Researcher: How does a nanobody grip a largely helical surface where acidic side chains, basic side chains and small hydrophobic patches lie close together? The target is a MobC family plasmid mobilization relaxosome protein from Gluconacetobacter tumulicola.

Target sequence: MKKGERRTVVTHLRLNPSEMTRIKQAAGSRKVASFLRQAALDVRAGGPHLHDDLVGIRAELRAIGNNLNQIAKRVNQGGDADGIATVTADIGSISKVLNRALARVG

Starting nanobody: DVQLQASGGGSVQAGGSLRLSCVASQNIDNFIFMGWYRQVPGSQRERVALIGNYSINYAGSVEGRFTISRDNAKNSIYLQMNNLKPEDSAVYYCRAKGSGSYWGQGTQVTVSS

The two are predicted to dock like this:
Amino acid sequence: MKKGERRTVVTHLRLNPSEMTRIKQAAGSRKVASFLRQAALDVRAGGPHLHDDLVGIRAELRAIGNNLNQIAKRVNQGGDADGIATVTADIGSISKVLNRALARVG
Amino acid sequence: DVQLQASGGGSVQAGGSLRLSCVASQNIDNFIFMGWYRQVPGSQRERVALIGNYSINYAGSVEGRFTISRDNAKNSIYLQMNNLKPEDSAVYYCRAKGSGSYWGQGTQVTVSS
């Protein structure tokens, strides 16, 4: 924390014992107050959007699956495999993003 | 680094329409999806609409009234907002998701009853 941004404001939070236990588990070795402050600031700064990321990724994967089915039907009928390289690249990009999201939750 | 420029906000009477635009500094094909989020003071940013290379997703509160679209040649996405309501008043943010997550500056939408 920069010297000129000292923490001088106090607020109060009431918790029941089960809430405090869950918060302590989430904080791990961190002080509870520091953990709560950082978590709240992360949310405000547009922090974890994991659910929305998964919604968008799932929609893209479903659409890719449908496109693969149409390509497979065309190839089975003696047509070309046009579009397969683009689909393969999009799957690769999604896999990288999923790997990063899994690293965050681990 | 990725730059996103959002525009098109303003004031309108309830029932009116606005169109938001977001221009990216690179090919938008490179993102898994882009989208619009909105935020009222004191609340978290909430998803409004997402658009990928193949799919579109809307929040339930805006479905049927808002339409998200993209123009790859202009590296842009748009949000057409019809039948606007006072509860749609917020700062709207453009977002792109690829290897990282990138945000544009907000644009204010104000709907008067």
């Amino acid at each position: 924390m920069k010297k000129g941004e000292r923490r001088t404001v106090v607020t109060h939070l009431r918790l029941n014992p089960s809430e405090m236990t869950r918060i302590k588990q989430a904080a791990g070795s961190r002080k509870v107050a520091s953990f709560l402050r950082q978590a709240a600031l992360d949310v405000r700064a547009g922090g974890p959007h994991l659910h929305d990321d998964l919604v968008g990724i799932r929609a893209e994967l479903r659409a890719i699956g449908n496109n693969l089915n149409q390509i497979a039907k065309r190839v089975n009928q003696g047509g070309d495999a046009d579009g397969i390289a683009t689909v393969t690249a999009d799957i690769g990009s999604i896999s990288k993003v999923l790997n990063r999201a899994l690293a965050r939750v681990g | 680094d990725v730059q996103l420029q959002a525009s098109g906000g303003g004031s309108v009477q309830a029932g009116g329409s606005l169109r938001l635009s977001c221009v990216a500094s690179q090919n938008i094909d490179n993102f898994i999806f882009m989208g619009w989020y909105r935020q009222v003071p004191g609340s978290q940013r909430e998803r409004v609409a997402l658009i990928g290379n193949y799919s579109i997703n809307y929040a339930g509160s805006v479905e049927g009234r808002f339409t998200i679209s993209r123009d790859n040649a202009k590296n842009s996405i748009y949000l057409q907002m019809n039948n606007l309501k006072p509860e749609d008043s917020a700062v709207y943010y453009c977002r792109a998701k690829g290897s990282g997550s990138y945000w544009g500056q907000g644009t204010q939408v104000t709907v008067s009853s």

Modeller: It has to pack against that surface while finding partners for the charges it covers. All structures and binding effects here are computed, not measured in a laboratory. Numbering runs sequentially along each chain, without an antibody scheme. Each round mutates the running best, initially the starting nanobody, and is compared with it.

Researcher: Does mutating Asn53 to Gly, in CDR2, make the binder stickier?

Modeller: No, it is predicted to be less sticky. Asn53 hydrogen-bonds through its backbone to target Glu60, whereas the glycine variant has no reliable placement. Glycine may loosen the loop, but there are no contacts to confirm that.

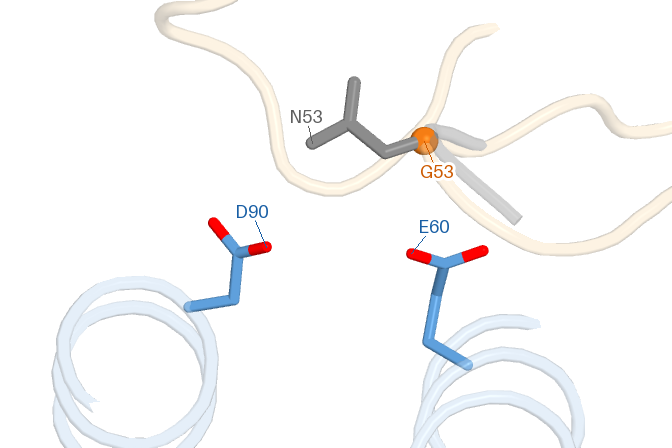
Asn53 to Gly near target Glu60 and Asp90, with the old side chain grey, the new orange and target residues blue. Each close-up shows one of several predicted models, with close polar atoms joined by dashes; only those that persist from model to model count as bonds in the text.

Researcher: Is Asn53 to Lys favourable or unfavourable?

Modeller: Favourable, in the prediction. Lysine keeps the backbone bond to target Glu60, and also packs against target Asp90 and forms a salt bridge with it. Its length and positive charge probably suit that carboxylate. This becomes the running best.

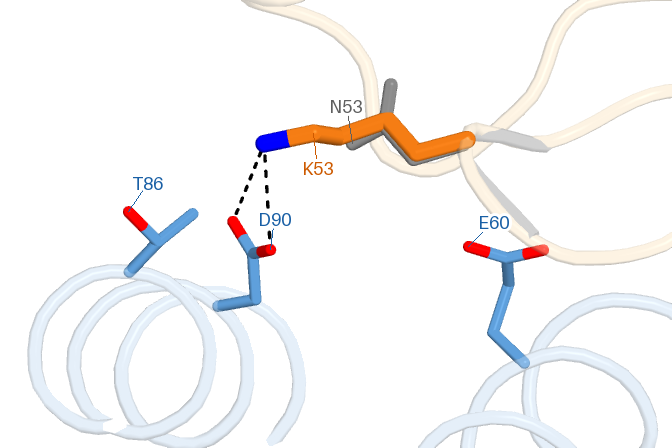
Asn53 to Lys, with target Glu60, Thr86 and Asp90.

Researcher: What is the effect of Tyr54 to Phe in CDR2 with Gly98 to Ser in CDR3?

Modeller: Negative, as modelled. Phenylalanine still packs on target Ala63 and Ile64, but loses tyrosine's hydrogen bond to target Asp90 and its packing there and on Glu60. Binder Lys53 also stops packing on Asp90. Position 98 only grazes target Val97 either way.

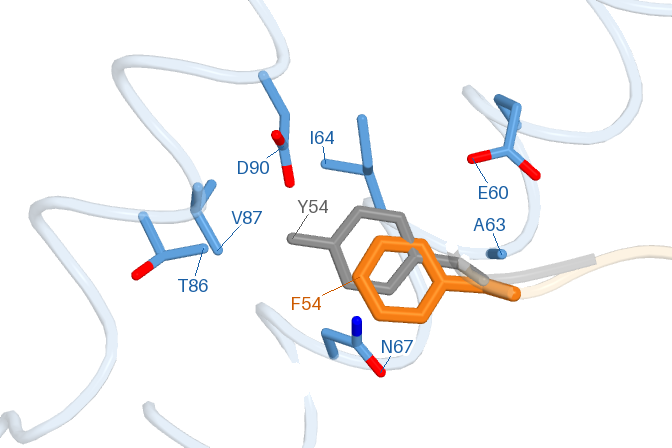
Tyr54 to Phe, with target Glu60, Ala63, Ile64 and Asp90.

Researcher: Does Tyr54 to Phe alone improve complementarity?

Modeller: No, predicted binding worsens. The ring still packs on target Ala63, Ile64 and Asp90, but the hydrogen bond to Asp90 and the packing on Glu60 disappear. Only a hydroxyl is removed, which suggests the carboxylate needs a polar partner.

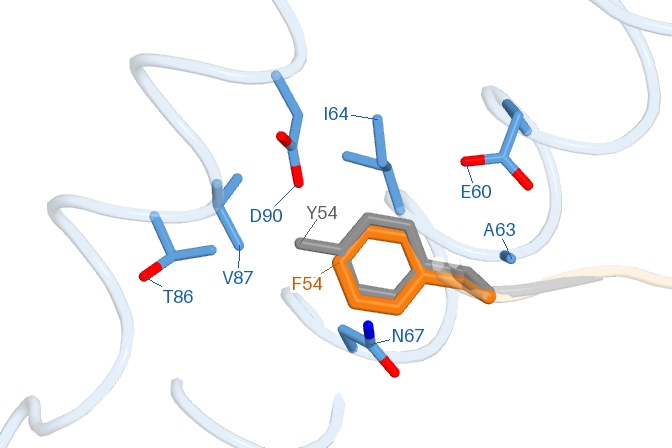
Tyr54 to Phe, beside target Ala63, Ile64 and Asp90.

Researcher: Do Phe33 to Leu in CDR1 and Gly100 to Asp in CDR3 make it stickier?

Modeller: Yes, stickier by prediction. Leucine packs on target Asp53 and Gly56 as phenylalanine does. Aspartate forms a salt bridge with target Arg100, where glycine has no lasting contact. Binder Leu50 gains packing on target Asp52, while binder Lys97 loses its bridge to target Asp53. The credit cannot be divided, and both mutations enter the running best.

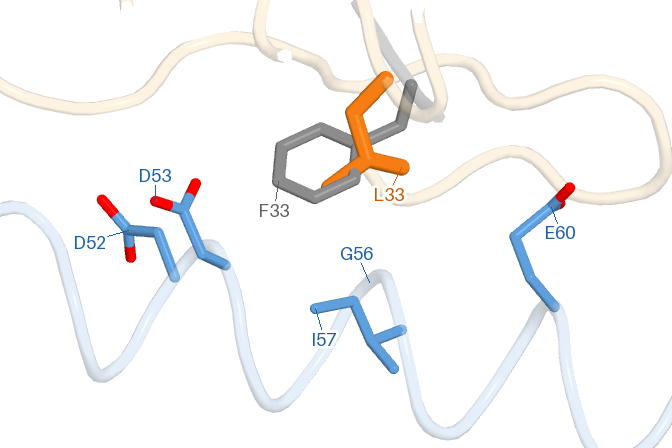
Phe33 to Leu, with target Asp52, Asp53 and Gly56.

Researcher: Is Lys53 to Leu with Tyr54 to Phe favourable?

Modeller: Strongly unfavourable, in the model. The variant has no dependable pose, so its contacts cannot be read. The pair removes both the charge and the hydroxyl that engage target Asp90, a plausible cause.

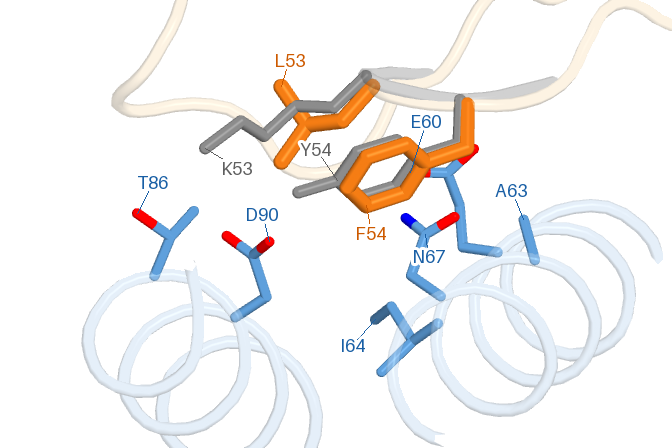
Lys53 to Leu and Tyr54 to Phe, laid onto the earlier pose, near target Glu60 and Asp90.

Researcher: What is the effect of Arg95 to Tyr with Asp100 to Trp, both in CDR3?

Modeller: Neutral, as predicted. Tyrosine replaces a salt bridge to target Asp53 with hydrogen bonds to it and to target His49. Tryptophan packs on target Arg100 instead of pairing with its charge, and binder Lys97 regains its bridge to Asp53. The exchanges may roughly cancel, and the running best stands.

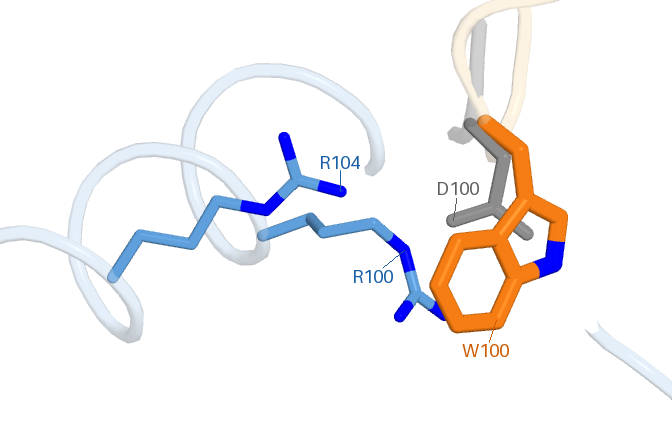
Asp100 to Trp, with the old binder laid onto the new pose, near target Arg100 and Arg104.

Researcher: Does Ser101 to Phe, in CDR3, improve complementarity?

Modeller: No, computed binding is about unchanged. Serine has no persistent contact, and phenylalanine merely brushes target Arg104. The ring seems to find little to pack against, and it is not kept.

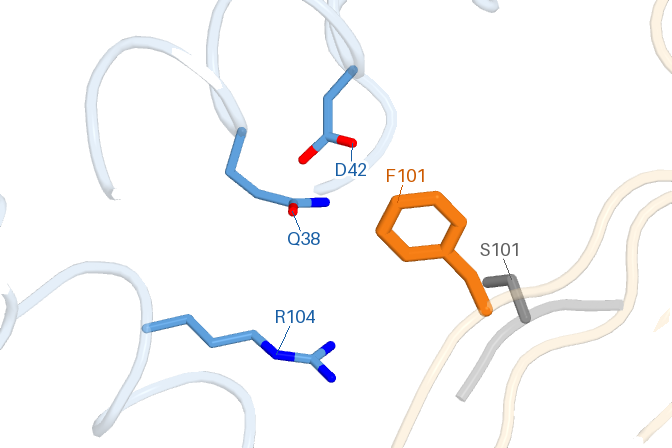
Ser101 to Phe, with target Gln38, Asp42 and Arg104.

Researcher: Do Tyr54 to Asn and Asn57 to Trp, in CDR2, make it stickier?

Modeller: No, the model has it less sticky. Asn54 hydrogen-bonds to target Glu60 and Asp90 but gives up packing on Ala63 and Ile64. Trp57 turns a glancing touch on target Val55 into packing. Among other shifts, binder Tyr37 and Leu50 lose contacts with target Asp52. Polarity alone may not suffice at 54, though the second mutation clouds that reading.

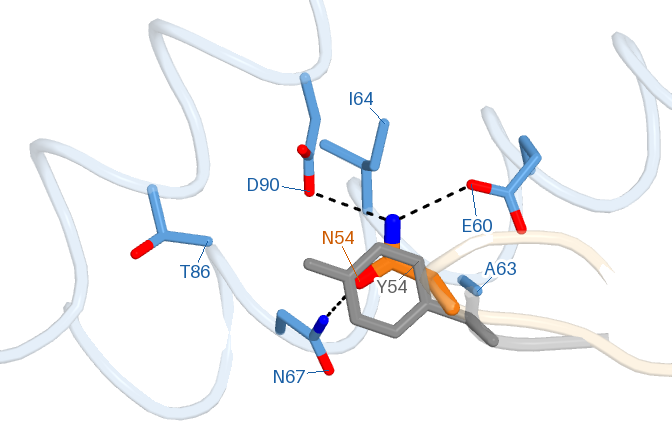
Tyr54 to Asn, with target Glu60, Ala63, Ile64 and Asp90.

Researcher: Is Ile32 to Asn in CDR1 with Ser99 to Trp in CDR3 favourable?

Modeller: It is predicted to be very unfavourable. Asn32 trades packing on target Ser93 for a hydrogen bond and still lies against target Ile94 and Val97. Trp99 packs on target Lys96 and Arg100, beyond serine's faint contacts. Binder Arg95 now sits near the like-charged target Arg104. That repulsion, or an amide on a hydrophobic patch, could be costly, but neither mutation is isolated.

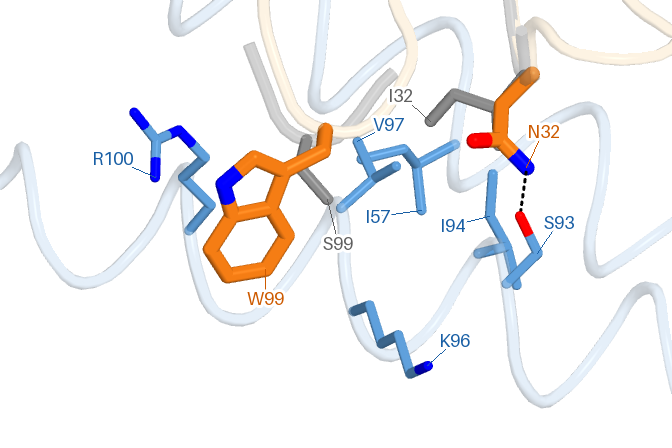
Ile32 to Asn and Ser99 to Trp, with target Ser93, Ile94, Lys96, Val97 and Arg100.

Researcher: What about Lys53 to Asn with Ser99 to Asp?

Modeller: Negative, by prediction. Asp99 gains a salt bridge to target Lys96, packing there and on Arg100, and a backbone bond to Arg100. Asn53 loses the bridge to target Asp90. Given the earlier comparison of asparagine and lysine, that loss probably dominates.

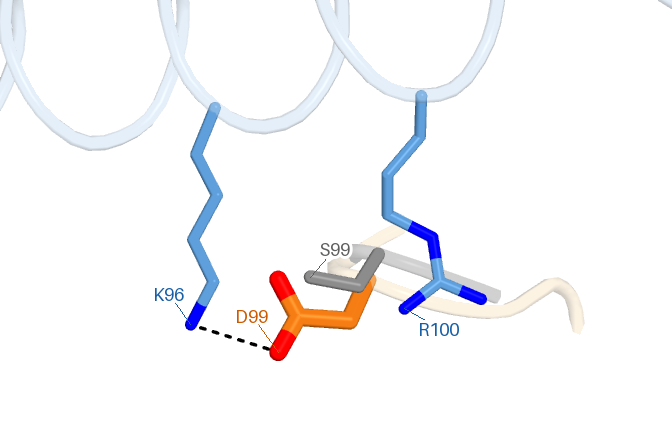
Ser99 to Asp, with the old binder laid onto the new pose, near target Lys96 and Arg100.

Researcher: Does Lys53 to Phe with Tyr54 to Asn improve complementarity?

Modeller: No, modelled binding worsens greatly. Both backbone bonds to target Glu60 survive, and Asn54 hydrogen-bonds to target Asp90. However, the salt bridge from 53 and the packing on target Ala63 and Ile64 are gone, and these losses may compound.

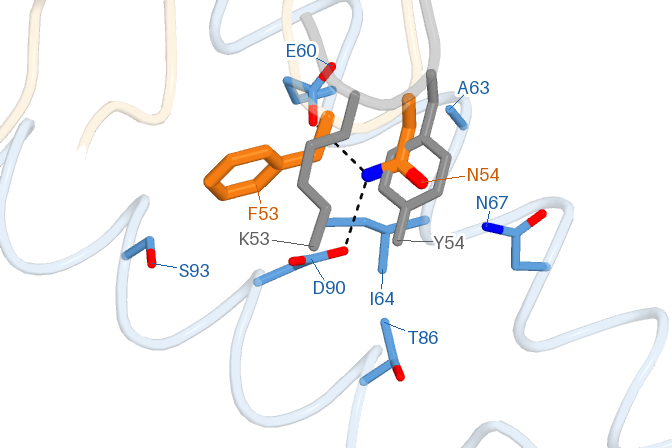
Lys53 to Phe and Tyr54 to Asn, with target Glu60, Ala63, Ile64 and Asp90.

Researcher: Do Tyr54 to Leu and Gly98 to Tyr make it stickier?

Modeller: No, it is expected to be less sticky. Leucine covers target Ala63 and Ile64 but loses all contact with target Asp90, while Tyr98, like glycine, only skims target Val97. As with phenylalanine, hydrophobic packing at 54 seems insufficient.

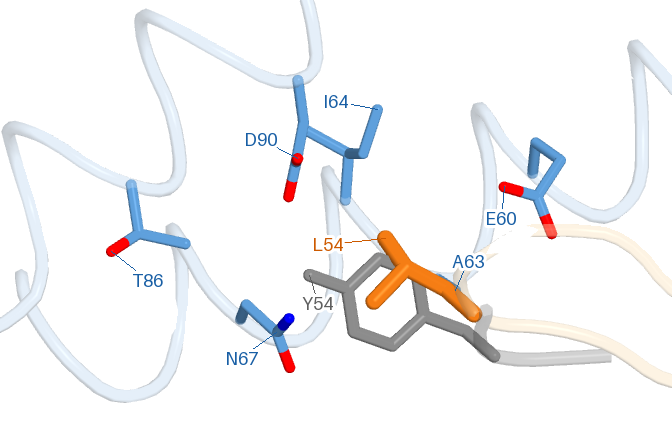
Tyr54 to Leu, with target Ala63, Ile64 and Asp90.

Researcher: Is Lys53 to Leu by itself favourable?

Modeller: Strongly unfavourable, as computed. Leucine retains the backbone bond to target Glu60 and packs on target Asp90, but cannot form lysine's salt bridge. Covering a carboxylate with hydrocarbon probably strips its water without compensation.

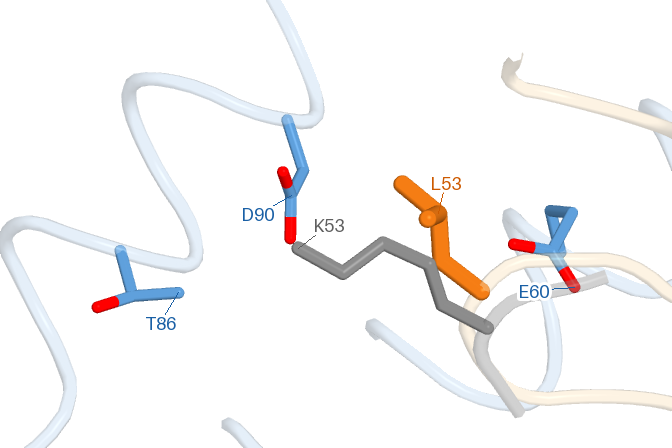
Lys53 to Leu, with target Glu60, Thr86 and Asp90.

Researcher: What is the effect of Leu33 to Tyr?

Modeller: Negative, in the prediction. Tyrosine keeps the packing on target Asp53 and Gly56 and adds a hydrogen bond to Asp53, with which binder Lys97 regains its bridge. Yet binder Leu50 loses target Asp52. The ring may be too bulky, though the contacts do not settle it.

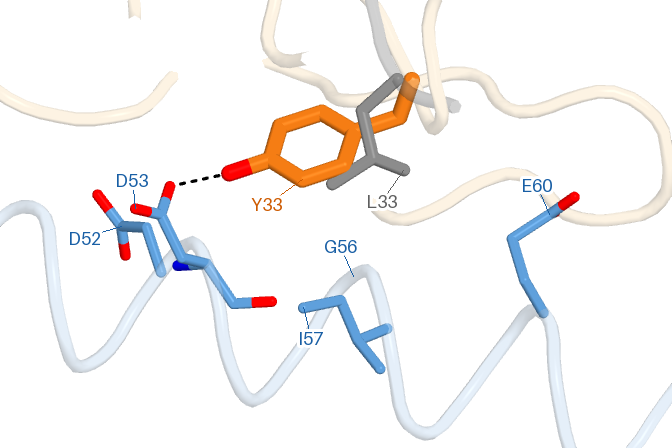
Leu33 to Tyr, with target Asp52, Asp53 and Gly56.

Researcher: Does Tyr54 to Arg with Ser99 to Glu improve complementarity?

Modeller: Yes, predicted binding improves. Arginine still packs on target Ala63 and Ile64 and replaces the hydrogen bond to target Asp90 with a salt bridge. Glu99 packs on target Lys96 and Arg100, which suits its charge, although no bridge appears. Either mutation could be responsible, and both join the running best.

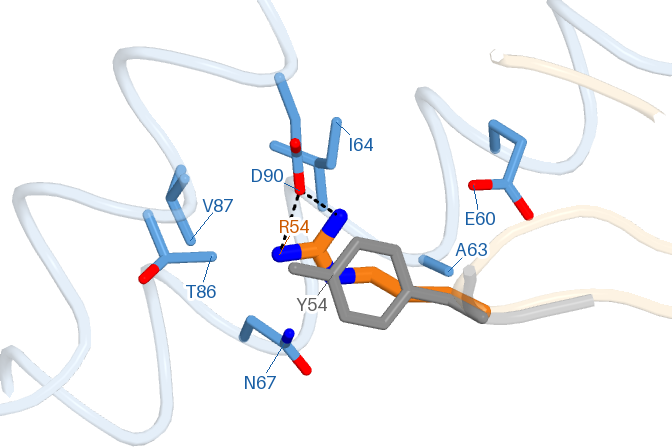
Tyr54 to Arg, with target Glu60, Ala63, Ile64 and Asp90.

Researcher: Do Leu33 to Phe and Ser101 to Gly make it stickier?

Modeller: No, less sticky in the model. Phe33 touches the same target residues as leucine, and Gly101 trades a slight touch on target Gly46 for a backbone bond to target Gln38. The pose shifts, rearranging binder Ile32's packing and costing binder Tyr37 and Leu50 their contacts with target Asp52. Leu50 also loses out with Tyr33, so ring size may contribute.

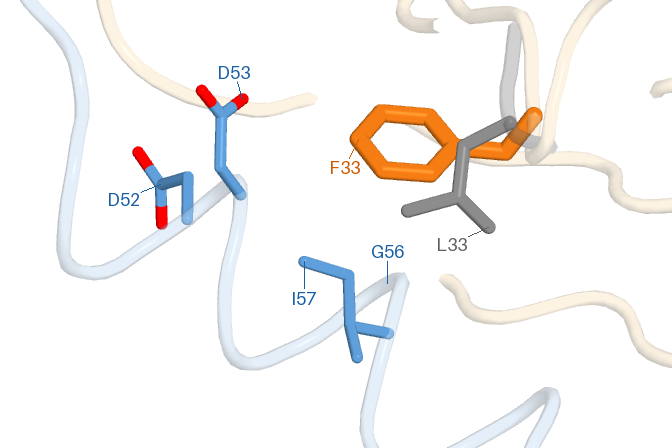
Leu33 to Phe, with the old binder laid onto the new pose, near target Asp52, Asp53 and Gly56.

Researcher: Which design is best overall?

Modeller: The one carrying Leu33, Lys53, Arg54, Glu99 and Asp100. It is predicted to bind far better than the start, with moderate confidence in its interface.

Final sequence: DVQLQASGGGSVQAGGSLRLSCVASQNIDNFILMGWYRQVPGSQRERVALIGKRSINYAGSVEGRFTISRDNAKNSIYLQMNNLKPEDSAVYYCRAKGEDSYWGQGTQVTVSS

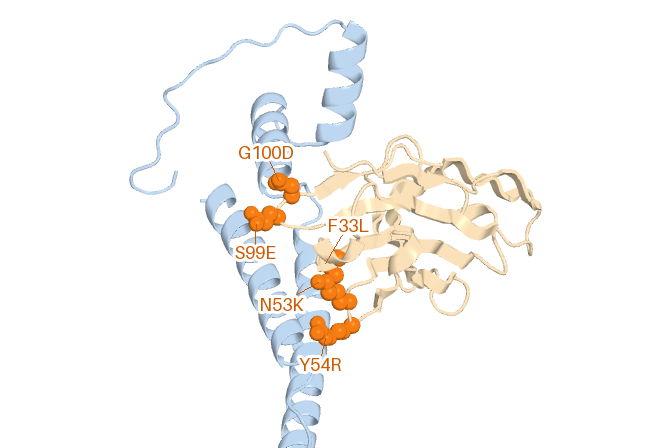
The final complex, with the target pale blue, the binder pale orange and side chains that differ from the start as orange spheres.

Researcher: What does this target want from a binder?

Modeller: The predictions most clearly favour lysine at binder position 53, paired with target Asp90. At 54 they favour a side chain that both covers target Ala63 and Ile64 and offers Asp90 a polar partner, as tyrosine and arginine do. The backbone of binder residues 53 to 55 holds target Glu60.

Binder Tyr37, Arg47 and Leu50 meet target Asp52, while binder Arg95 and Lys97 meet target Asp53. Leucine appears to suit 33, and isoleucine suits the largely hydrophobic patch facing 32. Acidic residues at 99 and 100 fit beside target Lys96 and Arg100, though that evidence comes only from paired mutations.

The predictions argue against glycine or hydrophobic residues at 53, purely hydrophobic or short polar residues at 54, and aromatic rings at 33.